Designing a nanobody against a MOSC domain-containing protein

The starting design was a nanobody of 116 residues, resting mainly by its CDR2 loop against a helix of a MOSC domain-containing protein from an unclassified Acidocella. All structures and outcomes here were computed, and none was measured in an assay.

The target sequence, possibly one domain of the protein: MTMRSGRQVTIVSVEELTRIAHAMKVAEVKPEWLGANILILGVPDFSSIPWGTRLFFENGATLVNEGGNAPCRFAGREVAAHYPEQNDLDLLFVKSAKNRRGIVASVEQAGSIRPGPVRLKIPDVKNWNGGRLI

The starting nanobody: QVQLVESGGGLVQPRGSLRLSCAASGFTFSTSVMSWYRQAPGKEREMVSTILSDGDPANYSDSVKGRFTISRDNAKNTVYLHMNSLKPEDTAVYYCNAIRADGRPWGQGTQVTVSS

Predicted structure:
Amino acid sequence: MTMRSGRQVTIVSVEELTRIAHAMKVAEVKPEWLGANILILGVPDFSSIPWGTRLFFENGATLVNEGGNAPCRFAGREVAAHYPEQNDLDLLFVKSAKNRRGIVASVEQAGSIRPGPVRLKIPDVKNWNGGRLI
Amino acid sequence: QVQLVESGGGLVQPRGSLRLSCAASGFTFSTSVMSWYRQAPGKEREMVSTILSDGDPANYSDSVKGRFTISRDNAKNTVYLHMNSLKPEDTAVYYCNAIRADGRPWGQGTQVTVSS
């Protein structure tokens, strides 16, 4: 997958998809049902990583986290279509995927993305006080 | 080298029980997501159950929900499938697998046969 600078990509987590499926009482939620561009493994609480976290891929691509992806009923309907014997799964998806729907990221450095390790670098966040120094 | 070795299959009467084991090596088991799959004659391989690295949560296909229980022992690098209330349609070769970035060859699996 070749990534161009400025492109928006969606990233989902194996662990979080498993937790969504569990909360929905279904066997699985596949990343392609959500239109995800990238599937990641091994990052605890992936959807909650800090804004601005960089993801460095081995073949030069760097992505920047722009925030958690909000679950919506359109994605929920796609999941529900795979389980026609169960009712109201589209609404249950929205509830179950809260803070678990992955992230939206932008391409900071162009490159290729292939299966393999990814490094995350959390930005240094300095406290600032909206008041005044004394 | 990644290896997954399934065992514990056999011939069992309907409504009987079996415990399958899967011994893992060649990767970091304690951080992996583990699954059981099965393949019946003439059918495609299907997911049976999945369990996260710390043992919670576990998910099941509708066909086995309430009858099968997946568990893991990270100290022994082993995942289990406890099968209760077995039915003839549970007859299949059972495989374990770790979710990984690349595909790995499936092992031989372990045959479970539920007699009619």

Numbering ran sequentially along each chain, not by an antibody scheme. In CDR2, Leu52 and Pro57 between them covered the target's Glu15, Thr18, Arg19 and His22, while Ala58 and Asn59 hydrogen-bonded to that helix. Val33 of CDR1 and Ile99 of CDR3 met the target's Val14. Further out, the binder's Met47, Lys65 and Ala101 reached the target's Ala27, Lys25 and Pro115, respectively. Each step made substitutions in the best design so far, called the template, and was compared with it.

Step 1. S53T+A58L+D102G was predicted to be helpful and became the template. In CDR2, Thr53 gained a hydrogen bond to the target's Glu15, and Leu58 traded alanine's backbone hydrogen bond to His22 for packing against the target's Thr18 and His22. Position 102 in CDR3 had no lasting contact before or after. The pose also shifted: the binder's Asp54 reached the target's Pro44 and Asp56 formed a salt bridge with Arg19, while Val33, Met47 and Pro57 lost contacts. No single substitution could yet be credited.

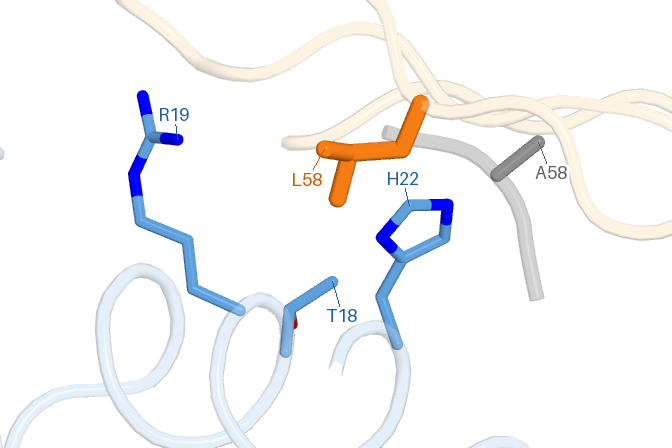
A58L beside the target's Thr18, Arg19 and His22, with the old side chain gray, the new one orange and target residues blue. Here and below, any dashes link polar atoms that lie close in one sampled model; the discussion ignores those that don't recur across predictions.

Step 2. With F29V, predicted affinity was higher, and the substitution was carried forward. Neither phenylalanine nor valine at this CDR1 position held a contact with the target, so the interface did not explain the gain. This position usually faces into a nanobody's own fold, and an indirect effect on the loops was possible.

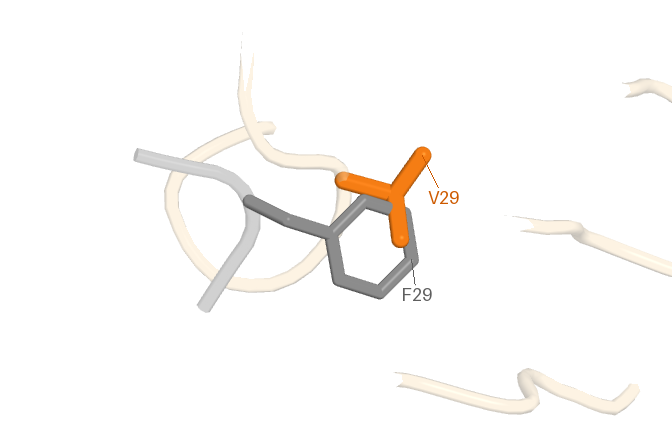
F29V, with no target residue near enough to be drawn.

Step 3. L58A sent computed binding sharply down. In the template, Leu58 lay against the target's Arg19 and His22, and alanine reached neither. The binder's Tyr60 also lost His22, and Asn59 kept only packing there in place of its backbone hydrogen bond. New contacts from Tyr37 and Thr50 did not compensate. This lone reversal suggested that leucine mattered, probably by covering the arginine's aliphatic stem and the histidine ring.

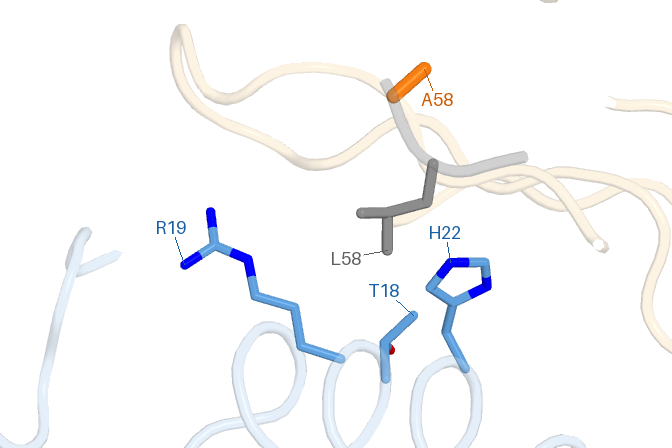
L58A with the target's Thr18, Arg19 and His22.

Step 4. L52P+N59Q+I99V was predicted to be very harmful, and the variant could not be placed reliably on the target. Leu52 had covered the target's Thr18 and Arg19, Asn59 had bonded to His22, and Ile99 had met Val14. Proline constrains the backbone, glutamine is longer and valine shorter, so any of them could have spoiled the fit.

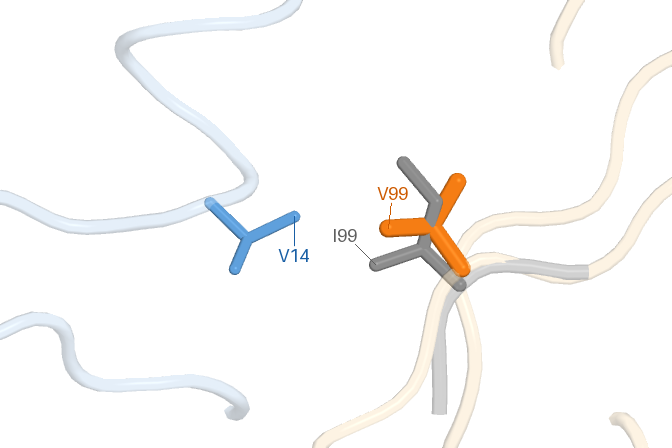
I99V, overlaid on the template's pose, with the target's Val14.

Step 5. For L58P+G102D, predicted affinity was far lower, and no dependable binding arrangement emerged. Proline removed the leucine that had covered the target's Arg19 and His22, and may have distorted CDR2. Gly102 had been clear of the target, although the returning aspartate could have acted indirectly.

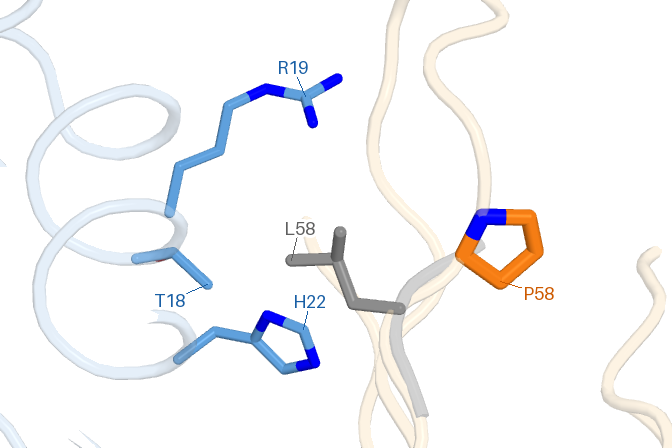
L58P, overlaid on the template's pose, with the target's Thr18, Arg19 and His22.

Step 6. L58V+G102D was predicted to destabilize the complex greatly. Valine still touched the target's His22 but lost Arg19, and Asp102 made no lasting contact. Being hydrophobic seemed insufficient at position 58 without leucine's reach, though the two substitutions were not separated.

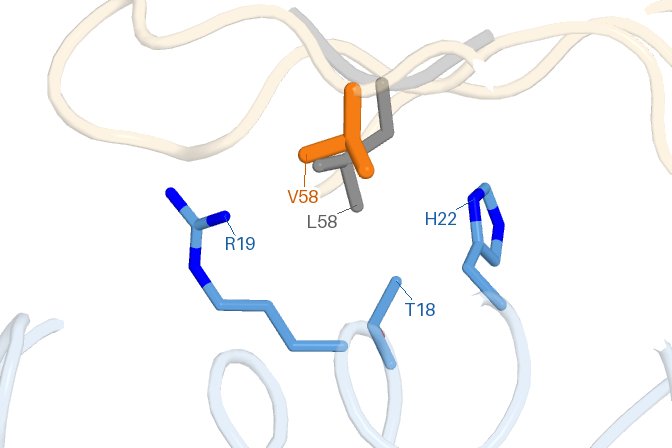
L58V with the target's Thr18, Arg19 and His22.

Step 7. Computed binding fell steeply with D54R, leaving no trustworthy pose. Asp54 in CDR2 had sat against the target's Pro44. The target's Asp45 was nearby and might have seemed a partner for arginine, but the long, positive side chain probably fitted this edge poorly or disturbed the CDR2 turn.

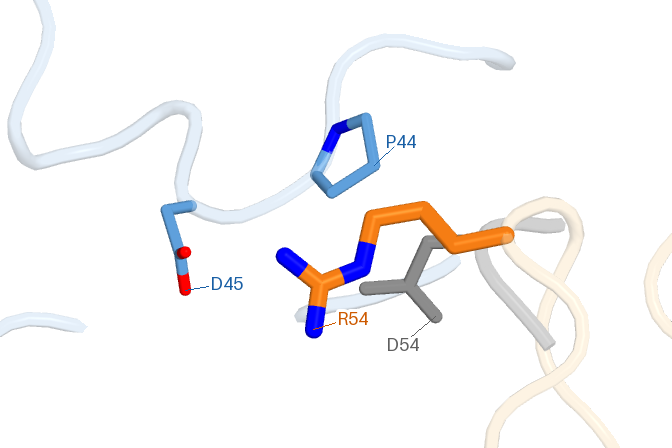
D54R, overlaid on the template's pose, with the target's Pro44 and Asp45.

Step 8. D56E was predicted to be harmless but no better, so the template stood. Glutamate kept the salt bridge that aspartate had made from CDR2 to the target's Arg19. The flexible arginine apparently accommodated the extra methylene.

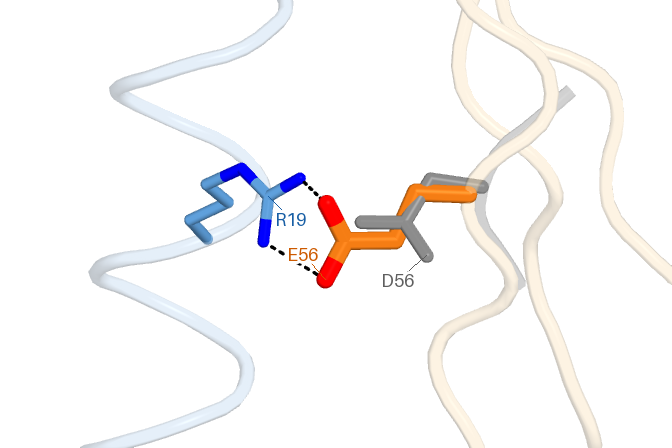
D56E with the target's Arg19.

Step 9. T31S+L58H gave a much lower predicted affinity. Position 31 in CDR1 only grazed the target's Leu41 with either residue. His58 met the target's Arg19 and His22 as leucine had, and the binder's Thr50 and Leu52 even added contacts, so the contacts alone did not explain the loss. A polar ring may have suited this spot less than an aliphatic chain.

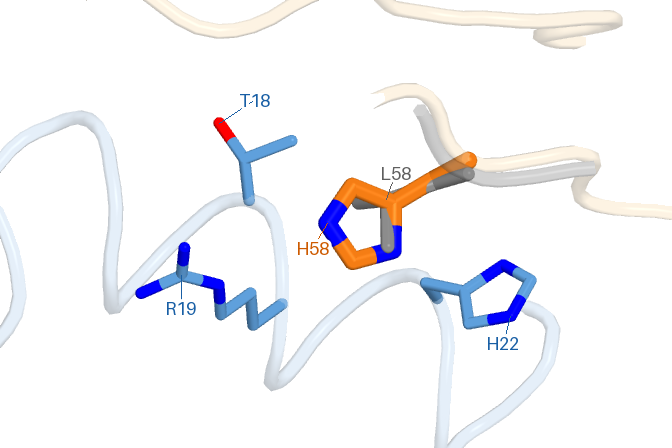
L58H with the target's Thr18, Arg19 and His22.

Step 10. V33I+D56F left computed binding essentially unchanged and was not kept. Ile33 retained valine's contact with the target's Val14 and extended to Glu15 and Leu41. Phe56 lay against the target's Arg19 in place of the salt bridge. Either both substitutions were tolerated, or a gain at one offset a loss at the other.

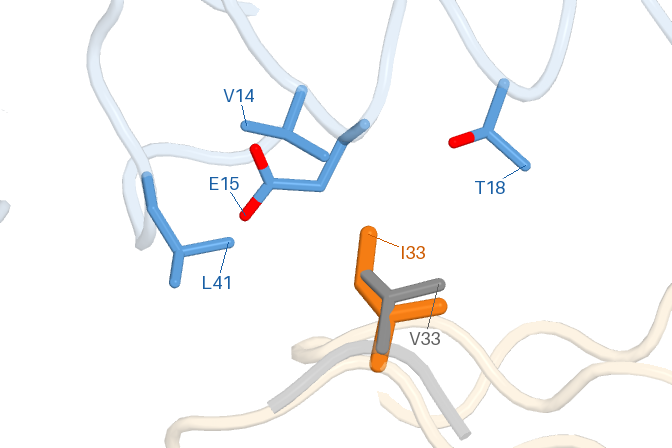
V33I with the target's Val14, Glu15, Thr18 and Leu41.

Step 11. L58I+R104K was predicted to be harmful. Isoleucine kept the target's Arg19 and His22 and added Thr18, while lysine in CDR3 lost Arg104's faint contact with the target's Glu28. Branching next to the backbone may have made position 58 fit less comfortably, but the lysine could also have been responsible.

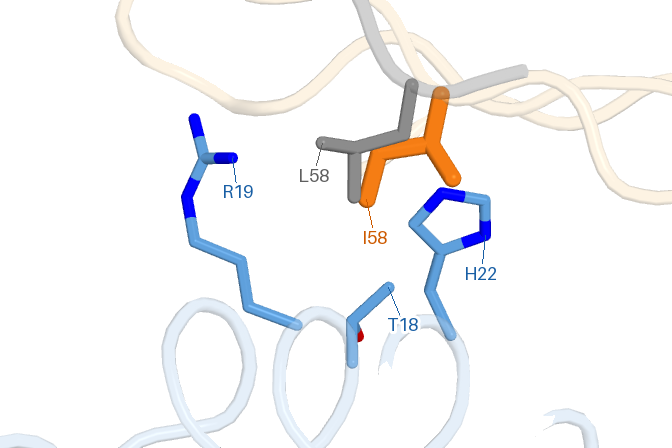
L58I with the target's Thr18, Arg19 and His22.

Step 12. With L58F, computed binding went down. Phenylalanine kept the target's His22 but exchanged Arg19 for Thr18, and the binder's Leu52 picked up Glu15. The loss was smaller than with alanine, suggesting that hydrophobic bulk was useful here but that a flat ring matched the helix less well than leucine.

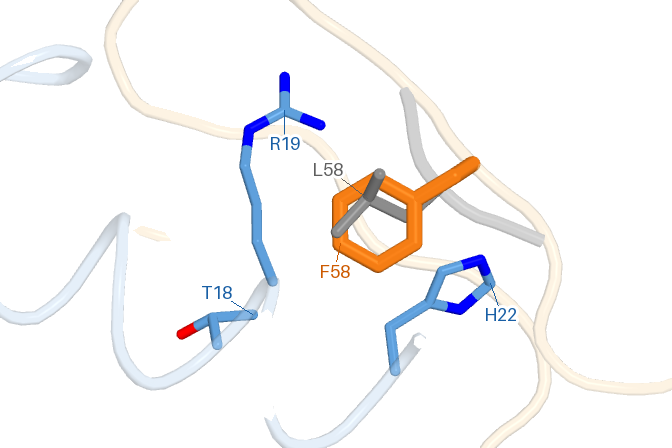
L58F with the target's Thr18, Arg19 and His22.

Step 13. T31S+V33R was predicted to destabilize the complex severely, and its position on the target became uncertain. Thr31 had only brushed the target's Leu41, whereas Val33 had rested on Val14. A large charged residue facing that nonpolar patch was the likelier cause, though it was not tried alone.

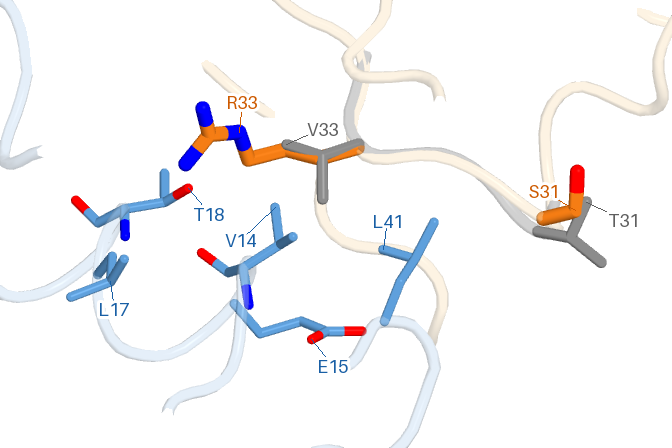
V33R and T31S, overlaid on the template's pose, with the target's Val14, Glu15, Leu17, Thr18 and Leu41.

Step 14. Predicted affinity was lower for T53I+A101S. Isoleucine, lacking a hydroxyl, gave up the hydrogen bond to the target's Glu15 and leaned on Leu41 instead. The binder's Asp54 lost Pro44, while Tyr37 and Thr50 gained contacts. Position 101 in CDR3 stayed marginal to the target's Leu41, so the changes around position 53 offered the more plausible explanation.

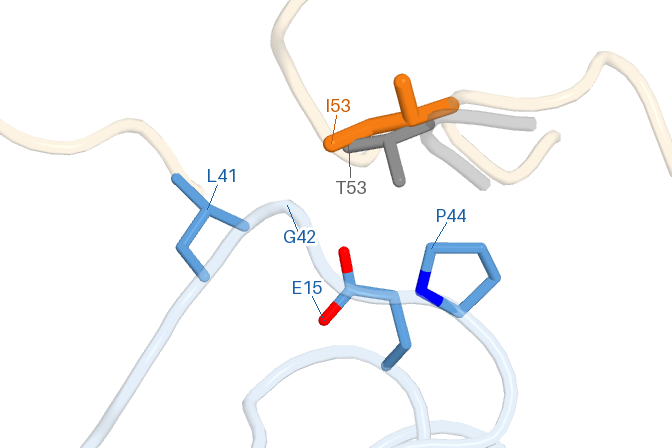
T53I with the target's Glu15, Leu41, Gly42 and Pro44.

Step 15. D54N+D56G+L58K brought computed binding far down, with no reliable pose to inspect. These CDR2 positions had held the target's Pro44, Arg19 and His22. Removing both acids and adding a lysine near Arg19 could have turned attraction into repulsion, besides sacrificing the leucine's packing.

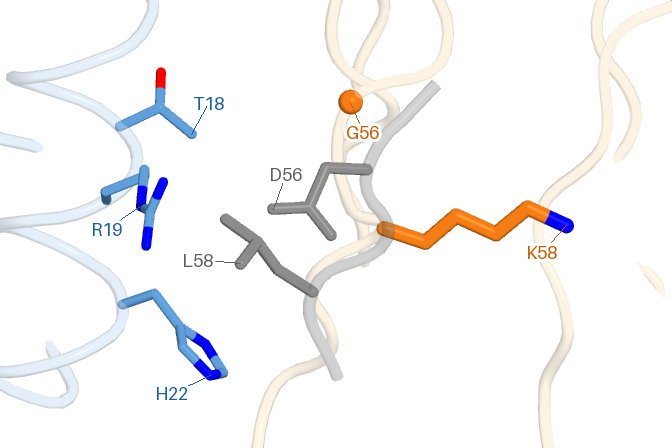
L58K and D56G with the target's Thr18, Arg19 and His22.

Step 16. T53N+N59S+R104T was predicted to be strongly harmful, and the modelled complex was too uncertain to interpret. Thr53 and Asn59 had hydrogen-bonded to the target's Glu15 and His22, respectively, and Arg104 had just reached Glu28. The replacements were all polar, but their different shapes may not have preserved that geometry.

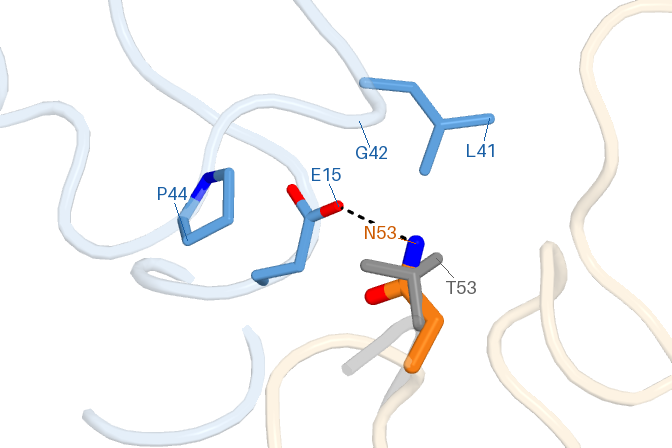
T53N with the target's Glu15, Leu41, Gly42 and Pro44.

Step 17. For V33T+L52M+L58F, predicted affinity was much lower, and no convincing pose was found. Threonine put a hydroxyl where valine had met the target's Val14, and both leucines along Thr18, Arg19 and His22 were replaced. L58F alone had cost less, so the other substitutions probably added to the damage.

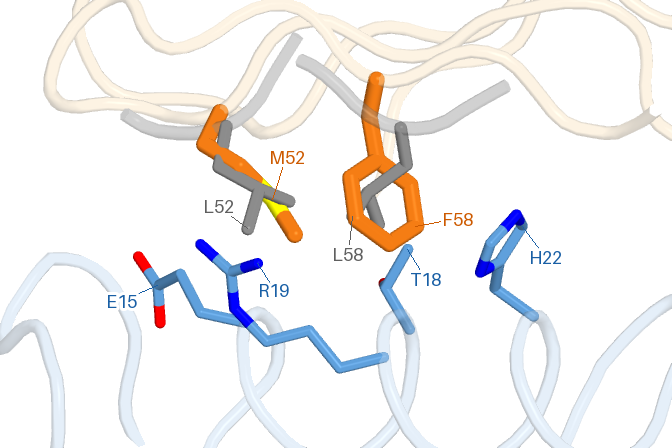
L52M and L58F with the target's Glu15, Thr18, Arg19 and His22.

Step 18. T31S+R100T was predicted to stabilize the complex and became the template. Position 31 in CDR1 and position 100 in CDR3 only skimmed the target's Leu41, before and after, so the contacts did not account for the gain. Smaller side chains or the lost positive charge may have helped, but neither substitution was isolated.

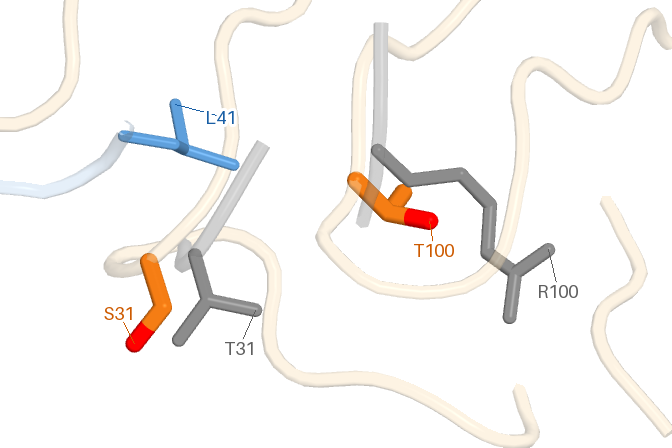
T31S and R100T with the target's Leu41.

That template was the best design overall. It carried F29V+T31S+S53T+A58L+R100T+D102G, its interface was modelled with confidence, and its predicted affinity was far higher than at the start.

The final nanobody: QVQLVESGGGLVQPRGSLRLSCAASGFTVSSSVMSWYRQAPGKEREMVSTILTDGDPLNYSDSVKGRFTISRDNAKNTVYLHMNSLKPEDTAVYYCNAITAGGRPWGQGTQVTVSS

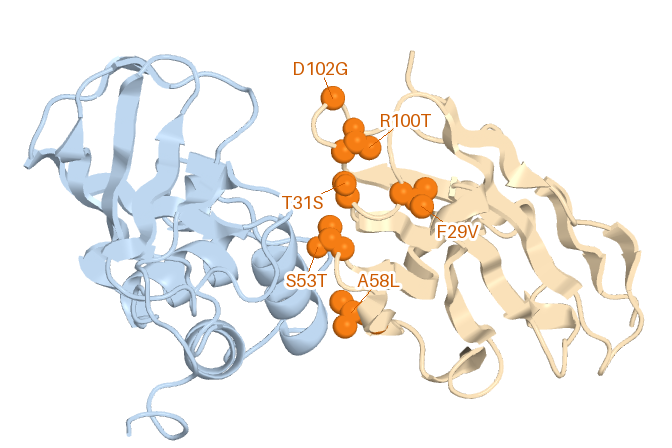
The whole final complex, with the target pale blue, the binder pale orange and side chains that differ from the start as orange spheres.

For this target, the predictions favored a binder that covered the helical face from Val14 to His22, chiefly with CDR2. The clearest preference was for leucine at binder position 58, against the target's Thr18, Arg19 and His22. Alanine and phenylalanine each did worse alone, as did every combination that replaced it. Leu52 covered the same helix, Asn59 made a backbone hydrogen bond to the target's His22, and the framework's Tyr60 lay against that histidine. Val33 and Ile99 supplied aliphatic partners for the target's Val14, although these positions, like 52 and 59, were varied only in combinations.

Around that core, the predictions favored threonine at binder position 53, with its hydroxyl offered to the target's Glu15, and aspartate at 54 beside Pro44. Position 56, facing the target's Arg19, accepted either acid, and also phenylalanine when paired with Ile33. The best design also had smaller residues at 29, 31, 100 and 102, for reasons the contacts did not reveal. The predictions argued against arginine at 54 and, less directly, against proline at 52 or 58, polar or charged residues at 33 or 58, and trading the Glu15 hydrogen bond for hydrophobic bulk.